# A helical minibinder against a bacterial DUF2007 protein

Let's begin with a tryptophan, set between two cysteines in a loop near the end of a chain. That chain was our target, a DUF2007 domain-containing protein from bacteria.

The target sequence: MQRLYVARDRIEAQLLADLLERHRIRAEIFGDYLAGAAGELPANIWPTVWVLDDADLARAGTLLAQFLADAARPPGEAWVCPGCGERLDGSFELCWRCGRPRE

The starting minibinder, 73 residues long: RRRREEEERRRKFRRAIKKFLREMKKSSLYEADKYFKDKVDFFEDNFDYFSDRQINFLFRNFDFYFRKKRERQ

Modelled complex:
Amino acid sequence: MQRLYVARDRIEAQLLADLLERHRIRAEIFGDYLAGAAGELPANIWPTVWVLDDADLARAGTLLAQFLADAARPPGEAWVCPGCGERLDGSFELCWRCGRPRE
Amino acid sequence: RRRREEEERRRKFRRAIKKFLREMKKSSLYEADKYFKDKVDFFEDNFDYFSDRQINFLFRNFDFYFRKKRERQ
């Protein structure tokens, strides 16, 4: 297996691993017990995402690039849900109140 | 001053997300689908550690993150 990515936090690692799993790439997260355990570990333990099958590494790299690009996209402009009139921050692509998409 | 306005917008955004989480936990899907339940619980348990961009990714990809497609054969 090969290390794909050193995540900034446990949440980022989990989101990437979920993306890989969705695309049928087996992945593991190491170092995901940072902070919150009774015997907390030193701060130099960063969660890492590993691809278990080396044959999947190229596909995983492509998905990682998409993941990082999506995470870096600035939020859009605020908008109003056409179905219920709720005013939504640009980070929402769906209305939290009625589930209607931005358009 | 600009930073303060952004912090207030962030708090309002985060409050709306917490309300949406409460609605997801009341859904029949939450009670019936272990995968959905586990994802909602993970999001709620770790909510304070999510960045705004991570939250945006989740809601831009809601079905992808919260609903597992059938993979059993």
């Amino acid at each position: 297996m090969q290390r794909l990515y050193v995540a900034r936090d446990r949440i980022e690692a989990q989101l990437l691993a979920d993306l890989l799993e969705r695309h049928r790439i087996r992945a593991e997260i190491f170092g995901d017990y940072l902070a919150g355990a009774a015997g907390e570990l030193p701060a130099n333990i960063w969660p890492t995402v590993w691809v278990l099958d080396d044959a999947d590494l190229a596909r995983a790299g492509t998905l990682l690039a998409q993941f990082l690009a999506d995470a870096a996209r600035p939020p859009g402009e605020a908008w109003v849900c056409p179905g219920c009139g709720e005013r939504l921050d640009g980070s929402f692509e769906l209305c939290w109140r009625c589930g209607r998409p931005r358009e | 001053r600009r930073r303060r306005e952004e912090e207030e917008r962030r708090r309002k955004f985060r409050r709306a997300i917490k309300k949406f989480l409460r609605e997801m936990k009341k859904s029949s899907l939450y009670e019936a689908d272990k995968y959905f339940k586990d994802k909602v619980d993970f999001f709620e348990d770790n909510f304070d550690y999510f960045s705004d961009r991570q939250i945006n990714f989740l809601f831009r990809n809601f079905d992808f993150y919260f609903r597992k497609k059938r993979e059993r054969q």

Every structure and outcome here was computed from models of the interface, and none was measured. The starting design had no reliable docked position. Each round mutated the incumbent, the best design up to then, and was judged against it.

## The binder's helices

Round 1 tried p.Asp38Lys + p.Lys39Met, and the variant was predicted to be a poorer binder. Together they removed an acid and shifted a positive charge along helix 3. Neither design docked convincingly, so contacts could not explain the difference, and we stayed with the start.

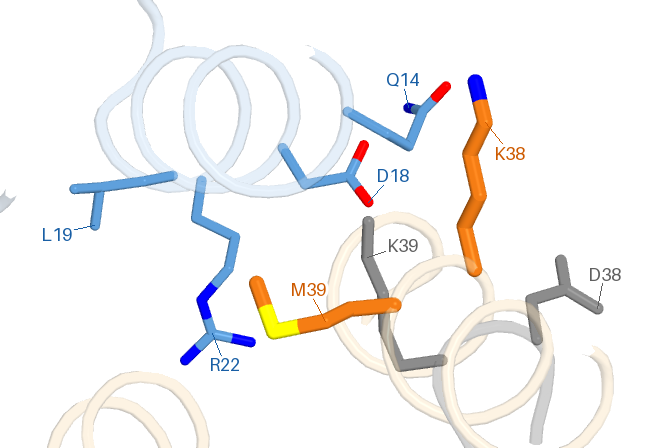
Binder p.Asp38Lys + p.Lys39Met with target Gln14, Asp18, Leu19 and Arg22; in the close-ups, old side chains are gray, new ones orange and target residues blue. Here and below, any dashes link polar atoms that lie close in one sampled model; the text follows the consensus of the predictions, so the two can differ.

In round 2, adding p.Arg53Lys + p.Asn61Gln + p.Lys69Leu + p.Glu71Pro was expected to weaken binding. The first two were conservative swaps in helix 4, and the others removed charges from the following loop. Again there was no dependable complex to interpret, and the start remained.

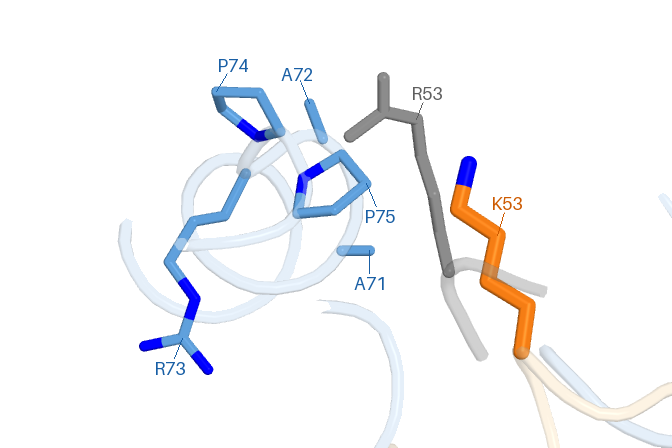
Binder p.Arg53Lys with target residues Ala71 to Pro75.

Round 3 gave the mutant p.Ala16Gln + p.Tyr49Lys + p.Phe64Asn + p.Arg67Tyr, with predicted binding enhanced. Now we had a credible complex. Binder Asn64, in helix 4, lay against target Arg22 and hydrogen-bonded to it through side chain and backbone, while the backbone of loop residue Tyr67 bonded to the same arginine. Gln16 in helix 1 grazed the target strand from Glu86 to Leu88, and Lys49 in helix 3 brushed target Ile11. Credit could not be divided, and all four were carried forward.

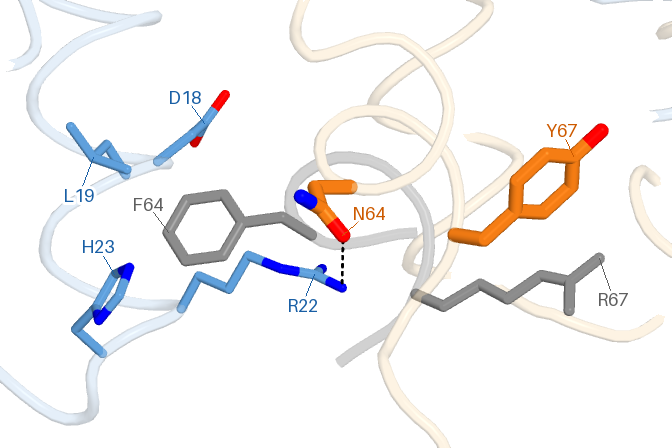
Binder p.Phe64Asn + p.Arg67Tyr with target Asp18, Leu19, Arg22 and His23.

## Around target Leu15 and Leu94

Round 4 brought p.Gln54Met, which improved predicted affinity. In helix 4, the glutamine had hydrogen-bonded to target Asp9 and rested on Ile11 and Leu15. Methionine gave up that bond but extended the packing to target Glu12 and Phe67, so a flexible, nonpolar chain seemed to suit this largely greasy patch. Binder Arg53 also gained a salt bridge to target Glu12 while nearing the like-charged Arg8, and binder Arg9 lost a hydrogen bond to target Ser91. Met54 was kept.

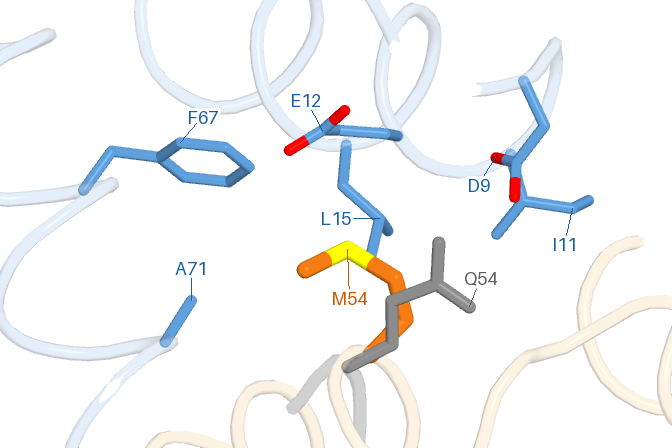
Binder p.Gln54Met with target Asp9, Ile11, Glu12, Leu15, Phe67 and Ala71.

In round 5, variant p.Leu58Tyr modelled as a severely compromised binder. This helix 4 leucine had only skimmed target Leu15, yet with tyrosine the docking became unreliable. Perhaps the larger, polar-tipped ring did not fit there. Leucine stayed.

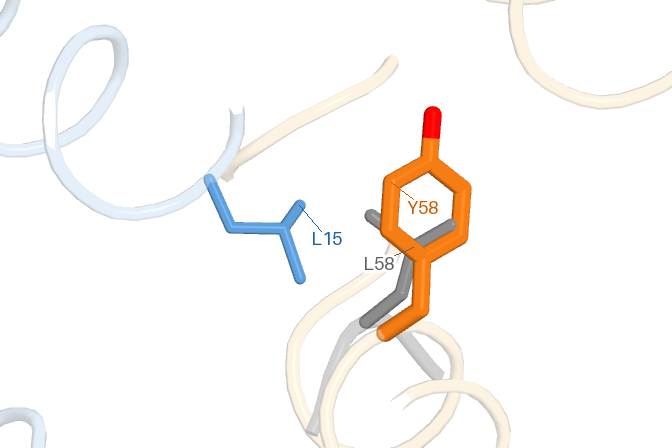
Binder p.Leu58Tyr with target Leu15.

Adding p.Asp63Thr in round 6 was expected to make binding much weaker. The aspartate, also in helix 4, had leaned on target Leu94, and the threonine variant found no trustworthy placement. That modest contact hardly explained so large an effect. Asp63 stayed.

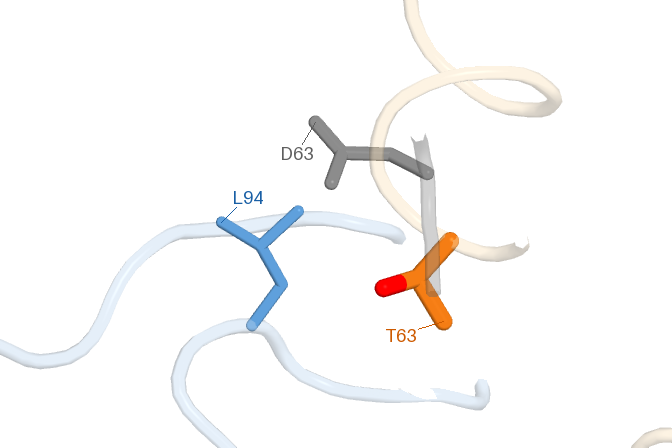
Binder p.Asp63Thr with target Leu94.

For the round 7 mutant, p.Phe20Met + p.Phe57Tyr, computed binding was greatly enhanced. In helix 1, Phe20 had touched target Trp96, our opening tryptophan, and Met20 reached Phe92 as well, plausibly because a flexible chain could settle against both rings. In helix 4, Tyr57 kept the phenylalanine's contacts with target Leu15, Phe67 and Ala71, while binder Tyr65 came off target Asp18. Neither mutation was tested alone, and both entered the incumbent.

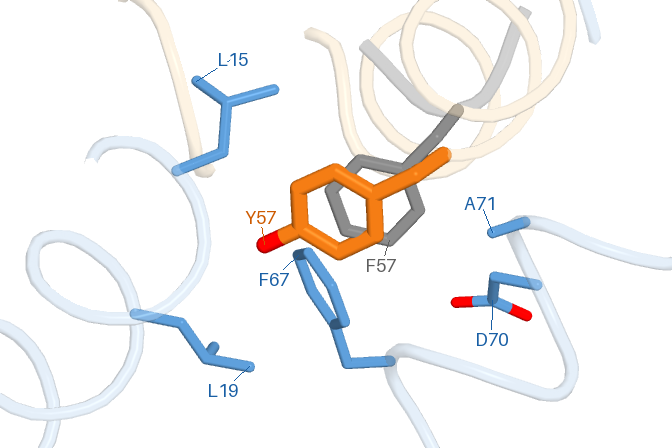
Binder p.Phe57Tyr with target Leu15, Leu19, Phe67, Asp70 and Ala71.

## Target Arg22 and the stretch from Asp70 to Pro75

Round 8 tested p.Arg60Phe + p.Asn64Tyr, which sharply weakened predicted affinity. Binder Arg60, in helix 4, had hydrogen-bonded to the backbone of target Asp70, Arg73 and Pro74. Phenylalanine preserved the packing but had no donors for those bonds. Tyr64 exchanged the side-chain bond to target Arg22 for one to His23 and added packing on Leu19. Elsewhere, binder Glu23 lost its salt bridge to target Arg97, and binder Tyr67 its bond to Arg22. The lost polar contacts probably mattered, and the incumbent stood.

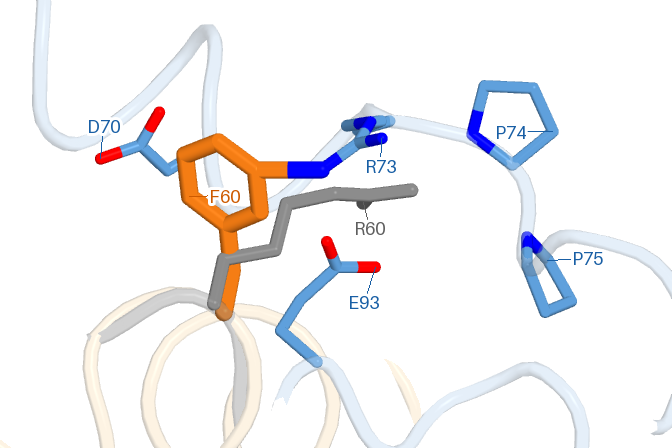
Binder p.Arg60Phe with target Asp70, Arg73, Pro74, Pro75 and Glu93.

Round 9's variant, p.Asn64Asp, behaved in the model as a weaker binder. You might have expected an acid to welcome target Arg22, but no salt bridge appeared. Only the backbone hydrogen bond survived, without asparagine's side-chain bond or packing. The neutral amide apparently sat better, and it was retained.

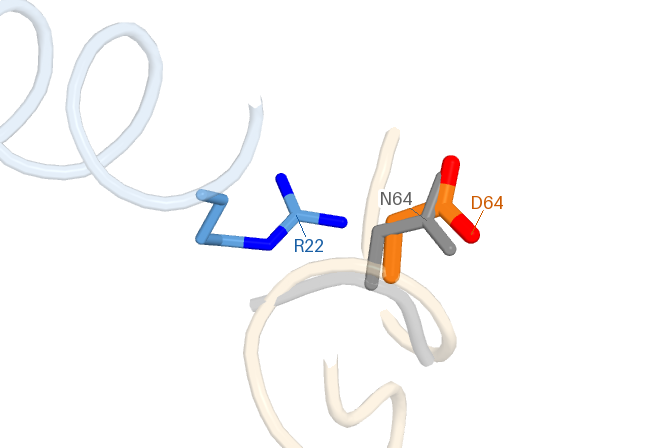
Binder p.Asn64Asp with target Arg22.

In round 10, adding p.Asn56Tyr was predicted to loosen binding. This helix 4 asparagine had hydrogen-bonded to the backbone of target Ala71 and Arg73. Tyrosine lay against target Pro75 and Ser91 instead, and binder Lys69 picked up contact with target Arg22. The new packing seemingly could not repay the lost bonds, so Asn56 remained.

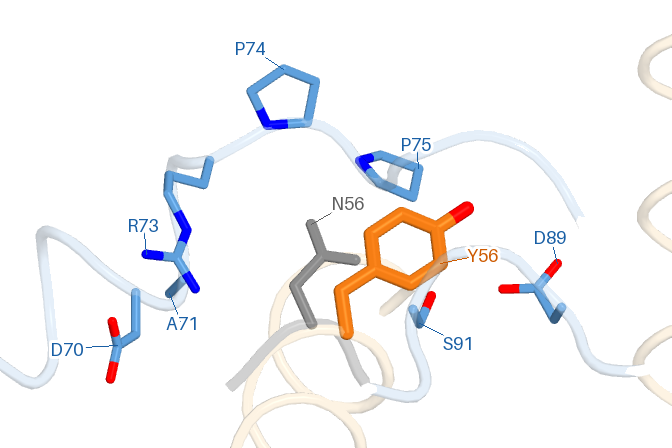
Binder p.Asn56Tyr with target Asp70, Ala71, Arg73, Pro74, Pro75, Asp89 and Ser91.

Round 11 made the mutant p.Tyr57Phe + p.Asp63Glu, and predicted binding was greatly diminished. Phe57 kept the tyrosine's partners and added target Leu19, while Glu63 grazed target Leu94 just as aspartate had in the incumbent. Binder Arg60 even gained a salt bridge to target Glu93. The contacts did not account for this result, and we kept Tyr57 and Asp63.

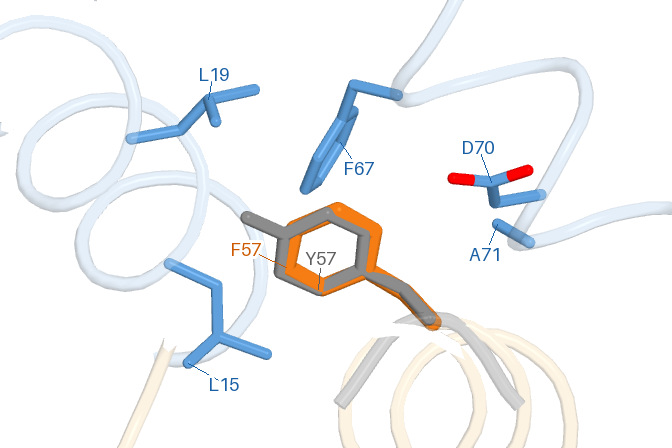
Binder p.Tyr57Phe with target Leu15, Leu19, Phe67, Asp70 and Ala71.

Round 12, with p.Asn61Ile + p.Arg72Met, cut computed affinity steeply. Binder Asn61 in helix 4 had hydrogen-bonded to target Asp70, and Arg72 in the binder's tail to the backbone of target Trp96. The nonpolar replacements could do neither: Ile61 met target Asp18, and Met72 had no lasting partner. The binder shifted, and its Lys19 lost a salt bridge to target Glu86. Either missing bond might have let it slip, and both mutations were dropped.

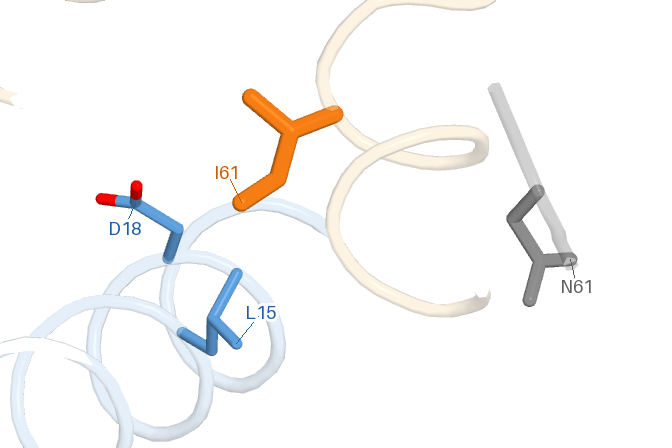
Binder p.Asn61Ile with target Leu15 and Asp18, the old binder laid onto the new pose.

## Across the face, from target Ile11 to Leu94

In round 13, variant p.Arg9Lys + p.Lys49Arg + p.Met54Arg + p.Asn64His was modelled as a far poorer binder. Binder Arg9 in helix 1 had formed a salt bridge with target Asp89, Lys49 had rested on target Ile11, and Asn64 had held target Arg22. No reliable complex remained. Putting a charge into the greasy seat of Met54 was a plausible cause, though it was not isolated. None was kept.

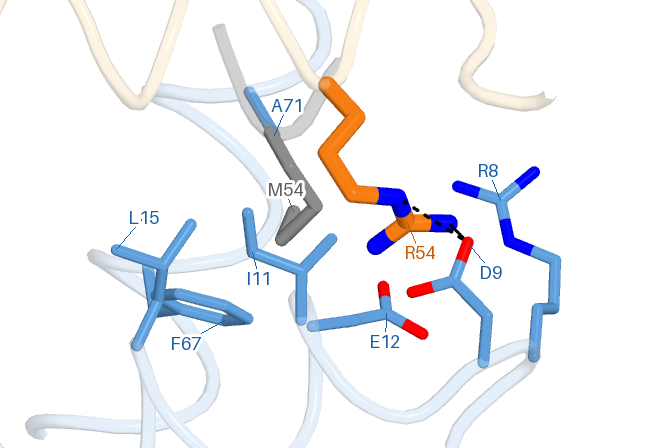
Binder p.Met54Arg with target Arg8, Asp9, Ile11, Glu12, Leu15, Phe67 and Ala71.

Adding p.Ile55Gln + p.Asp63Met in round 14 was expected to weaken binding greatly. These helix 4 residues had made only glancing contact, with target Ser91 and Leu94 respectively, yet the docking became uncertain. They may have supported the binder's own structure, but the contacts could not tell us. The incumbent held.

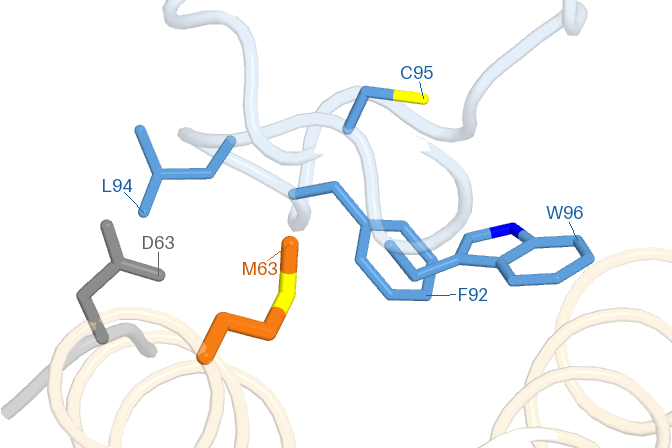
Binder p.Asp63Met with target Phe92, Leu94, Cys95 and Trp96.

Round 15's mutant was p.Asn56Arg, with modelled binding diminished. Like tyrosine before it, arginine lay against target Pro75 and Ser91 and abandoned the bonds to the backbone of Ala71 and Arg73, although binder Tyr57 gained contact with target Asp70. Since arginine had donors to spare, the short reach of asparagine was probably what mattered. Asn56 stayed.

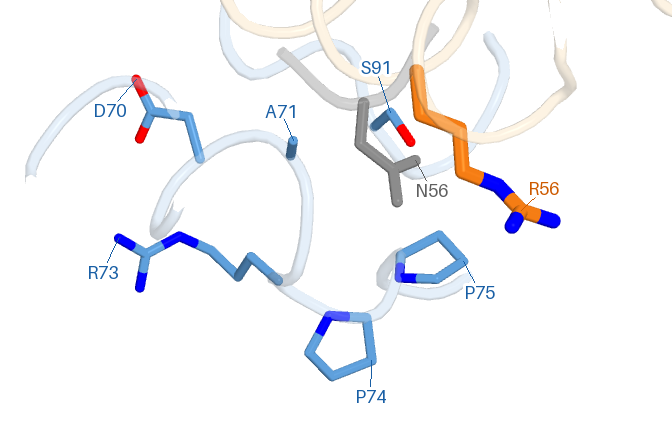
Binder p.Asn56Arg with target Asp70, Ala71, Arg73, Pro74, Pro75 and Ser91.

Round 16 took p.Arg53Lys by itself, which left predicted affinity about where it was. Arginine had formed a salt bridge with target Glu12 and packed against Ala71 and the like-charged Arg8. Lysine kept only the Ala71 contact, so lost attraction and relieved repulsion may have cancelled. Arg53 was retained.

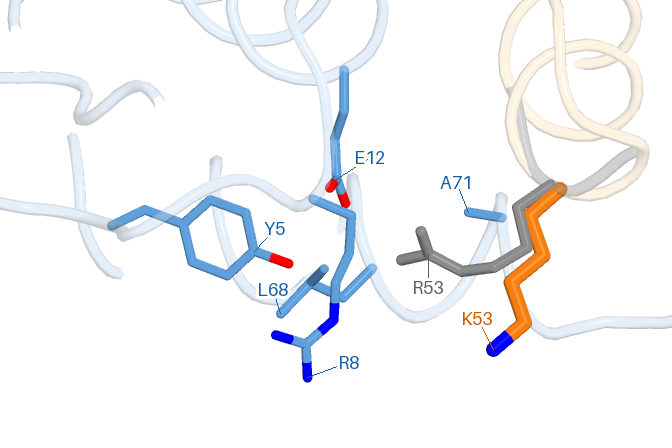
Binder p.Arg53Lys with target Tyr5, Arg8, Glu12, Leu68 and Ala71.

In round 17, variant p.Gln16Arg + p.Lys19Arg + p.Phe50Gln + p.Arg60His was predicted to be badly compromised. In the incumbent, Gln16 had bonded to the backbone of target Arg87 and Asp89, Lys19 had paired with target Glu86, loop residue Phe50 had covered target Ile11 and Leu15, and Arg60 had gripped the backbone around target Arg73. With polar and hydrophobic contacts disturbed together, no dependable complex emerged and no single cause could be named. All were discarded.

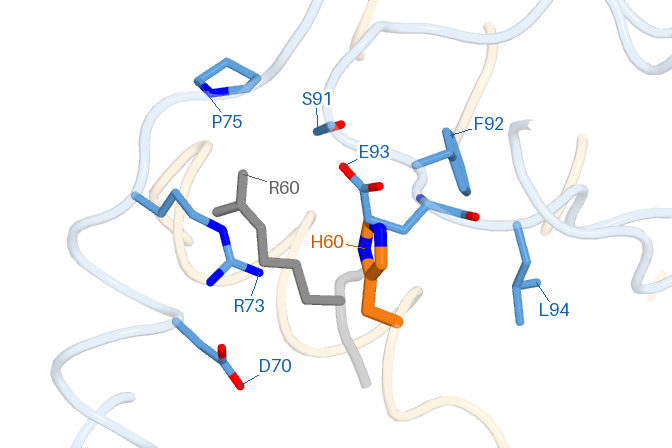
Binder p.Arg60His with target Asp70, Arg73, Pro75 and Ser91 to Leu94, the variant laid onto the earlier design's pose.

## The loop around target Trp96

Adding p.Phe62Val in round 18 was expected to make binding far weaker. From helix 4, the phenylalanine had nestled against target Phe92, Leu94 and Trp96. Valine, presumably too short, made no persistent contact. Helix 1 rearranged its contacts too: Phe13 gained target Phe92 while Met20 lost it, and Arg9 lost its salt bridge to target Asp89. Phe62 stayed.

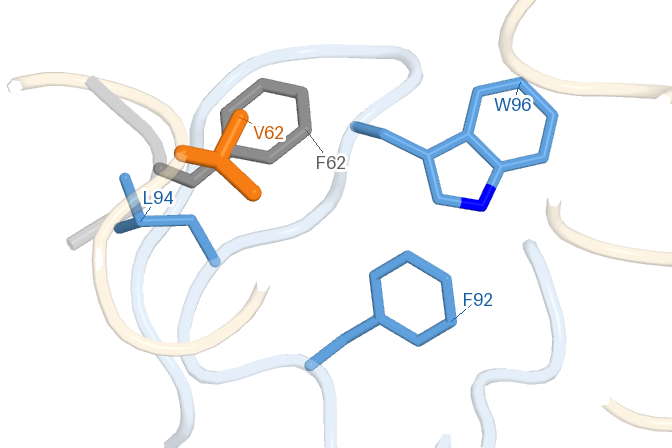
Binder p.Phe62Val with target Phe92, Leu94 and Trp96.

Round 19 gave the mutant p.Met20Ile + p.Arg72Asn, with computed binding strongly diminished. Ile20 still touched target Phe92 and Trp96, but the short Asn72 lost arginine's bond to the Trp96 backbone. Binder Gln16 also lost its bond to target Asp89, and binder Lys19 came off the tryptophan. Either the missing reach at 72 or the branched shape at 20 could have been responsible, and neither mutation was kept.

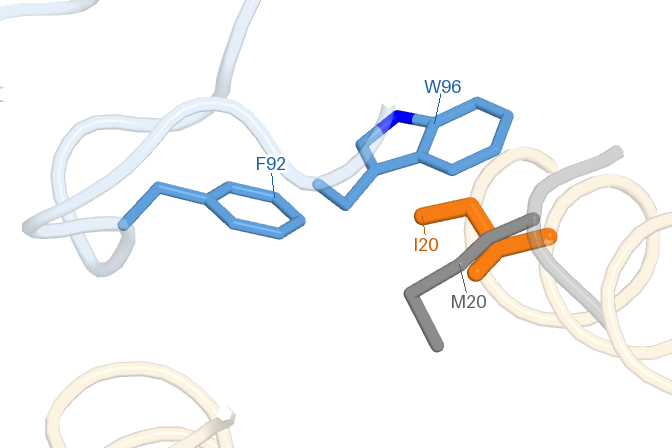
Binder p.Met20Ile with target Phe92 and Trp96.

## The whole interface

The best design was therefore the one from round 7, carrying p.Ala16Gln + p.Phe20Met + p.Tyr49Lys + p.Gln54Met + p.Phe57Tyr + p.Phe64Asn + p.Arg67Tyr. It had a confidently modelled interface and was predicted to bind far better than the start.

Its sequence: RRRREEEERRRKFRRQIKKMLREMKKSSLYEADKYFKDKVDFFEDNFDKFSDRMINYLFRNFDNYFYKKRERQ

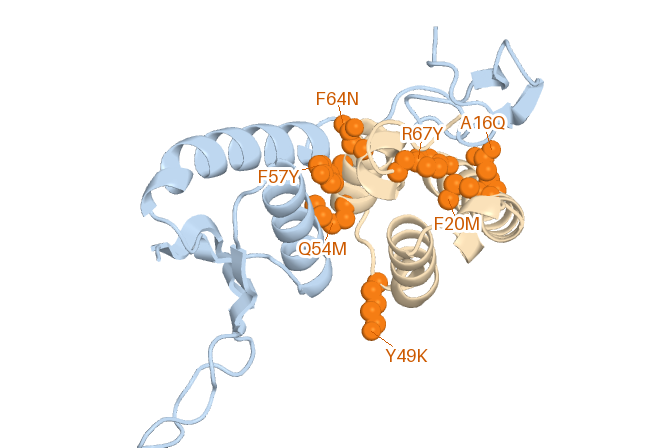
The whole final complex, with the target pale blue, the binder pale orange and side chains that differ from the start as orange spheres.

So what did this target want? The predictions favored covering two hydrophobic patches. Target Ile11, Leu15 and Phe67 took a flexible, nonpolar side chain at binder position 54, with aromatics at 50 and 57. Target Phe92, Leu94 and Trp96 took a large ring at binder position 62, alongside methionine at 20.

Around those patches, the predictions favored hydrogen-bonding groups of the right length: asparagine at binder position 56 for the target backbone at Ala71 and Arg73, and at 64 for target Arg22. Binder Gln16, Arg60 and Arg72 also bonded to target backbone, and Asn61 to target Asp70, though these were only changed in combinations. Binder Arg9, Lys19, Glu23 and Lys39 supplied complementary charges, and position 53 accepted arginine or lysine.

The models argued against shrinking binder Phe62, lengthening Asn56, putting an acid at 64 or a tyrosine at 58, and replacing Asp63, even though those last two positions only lightly touched the target.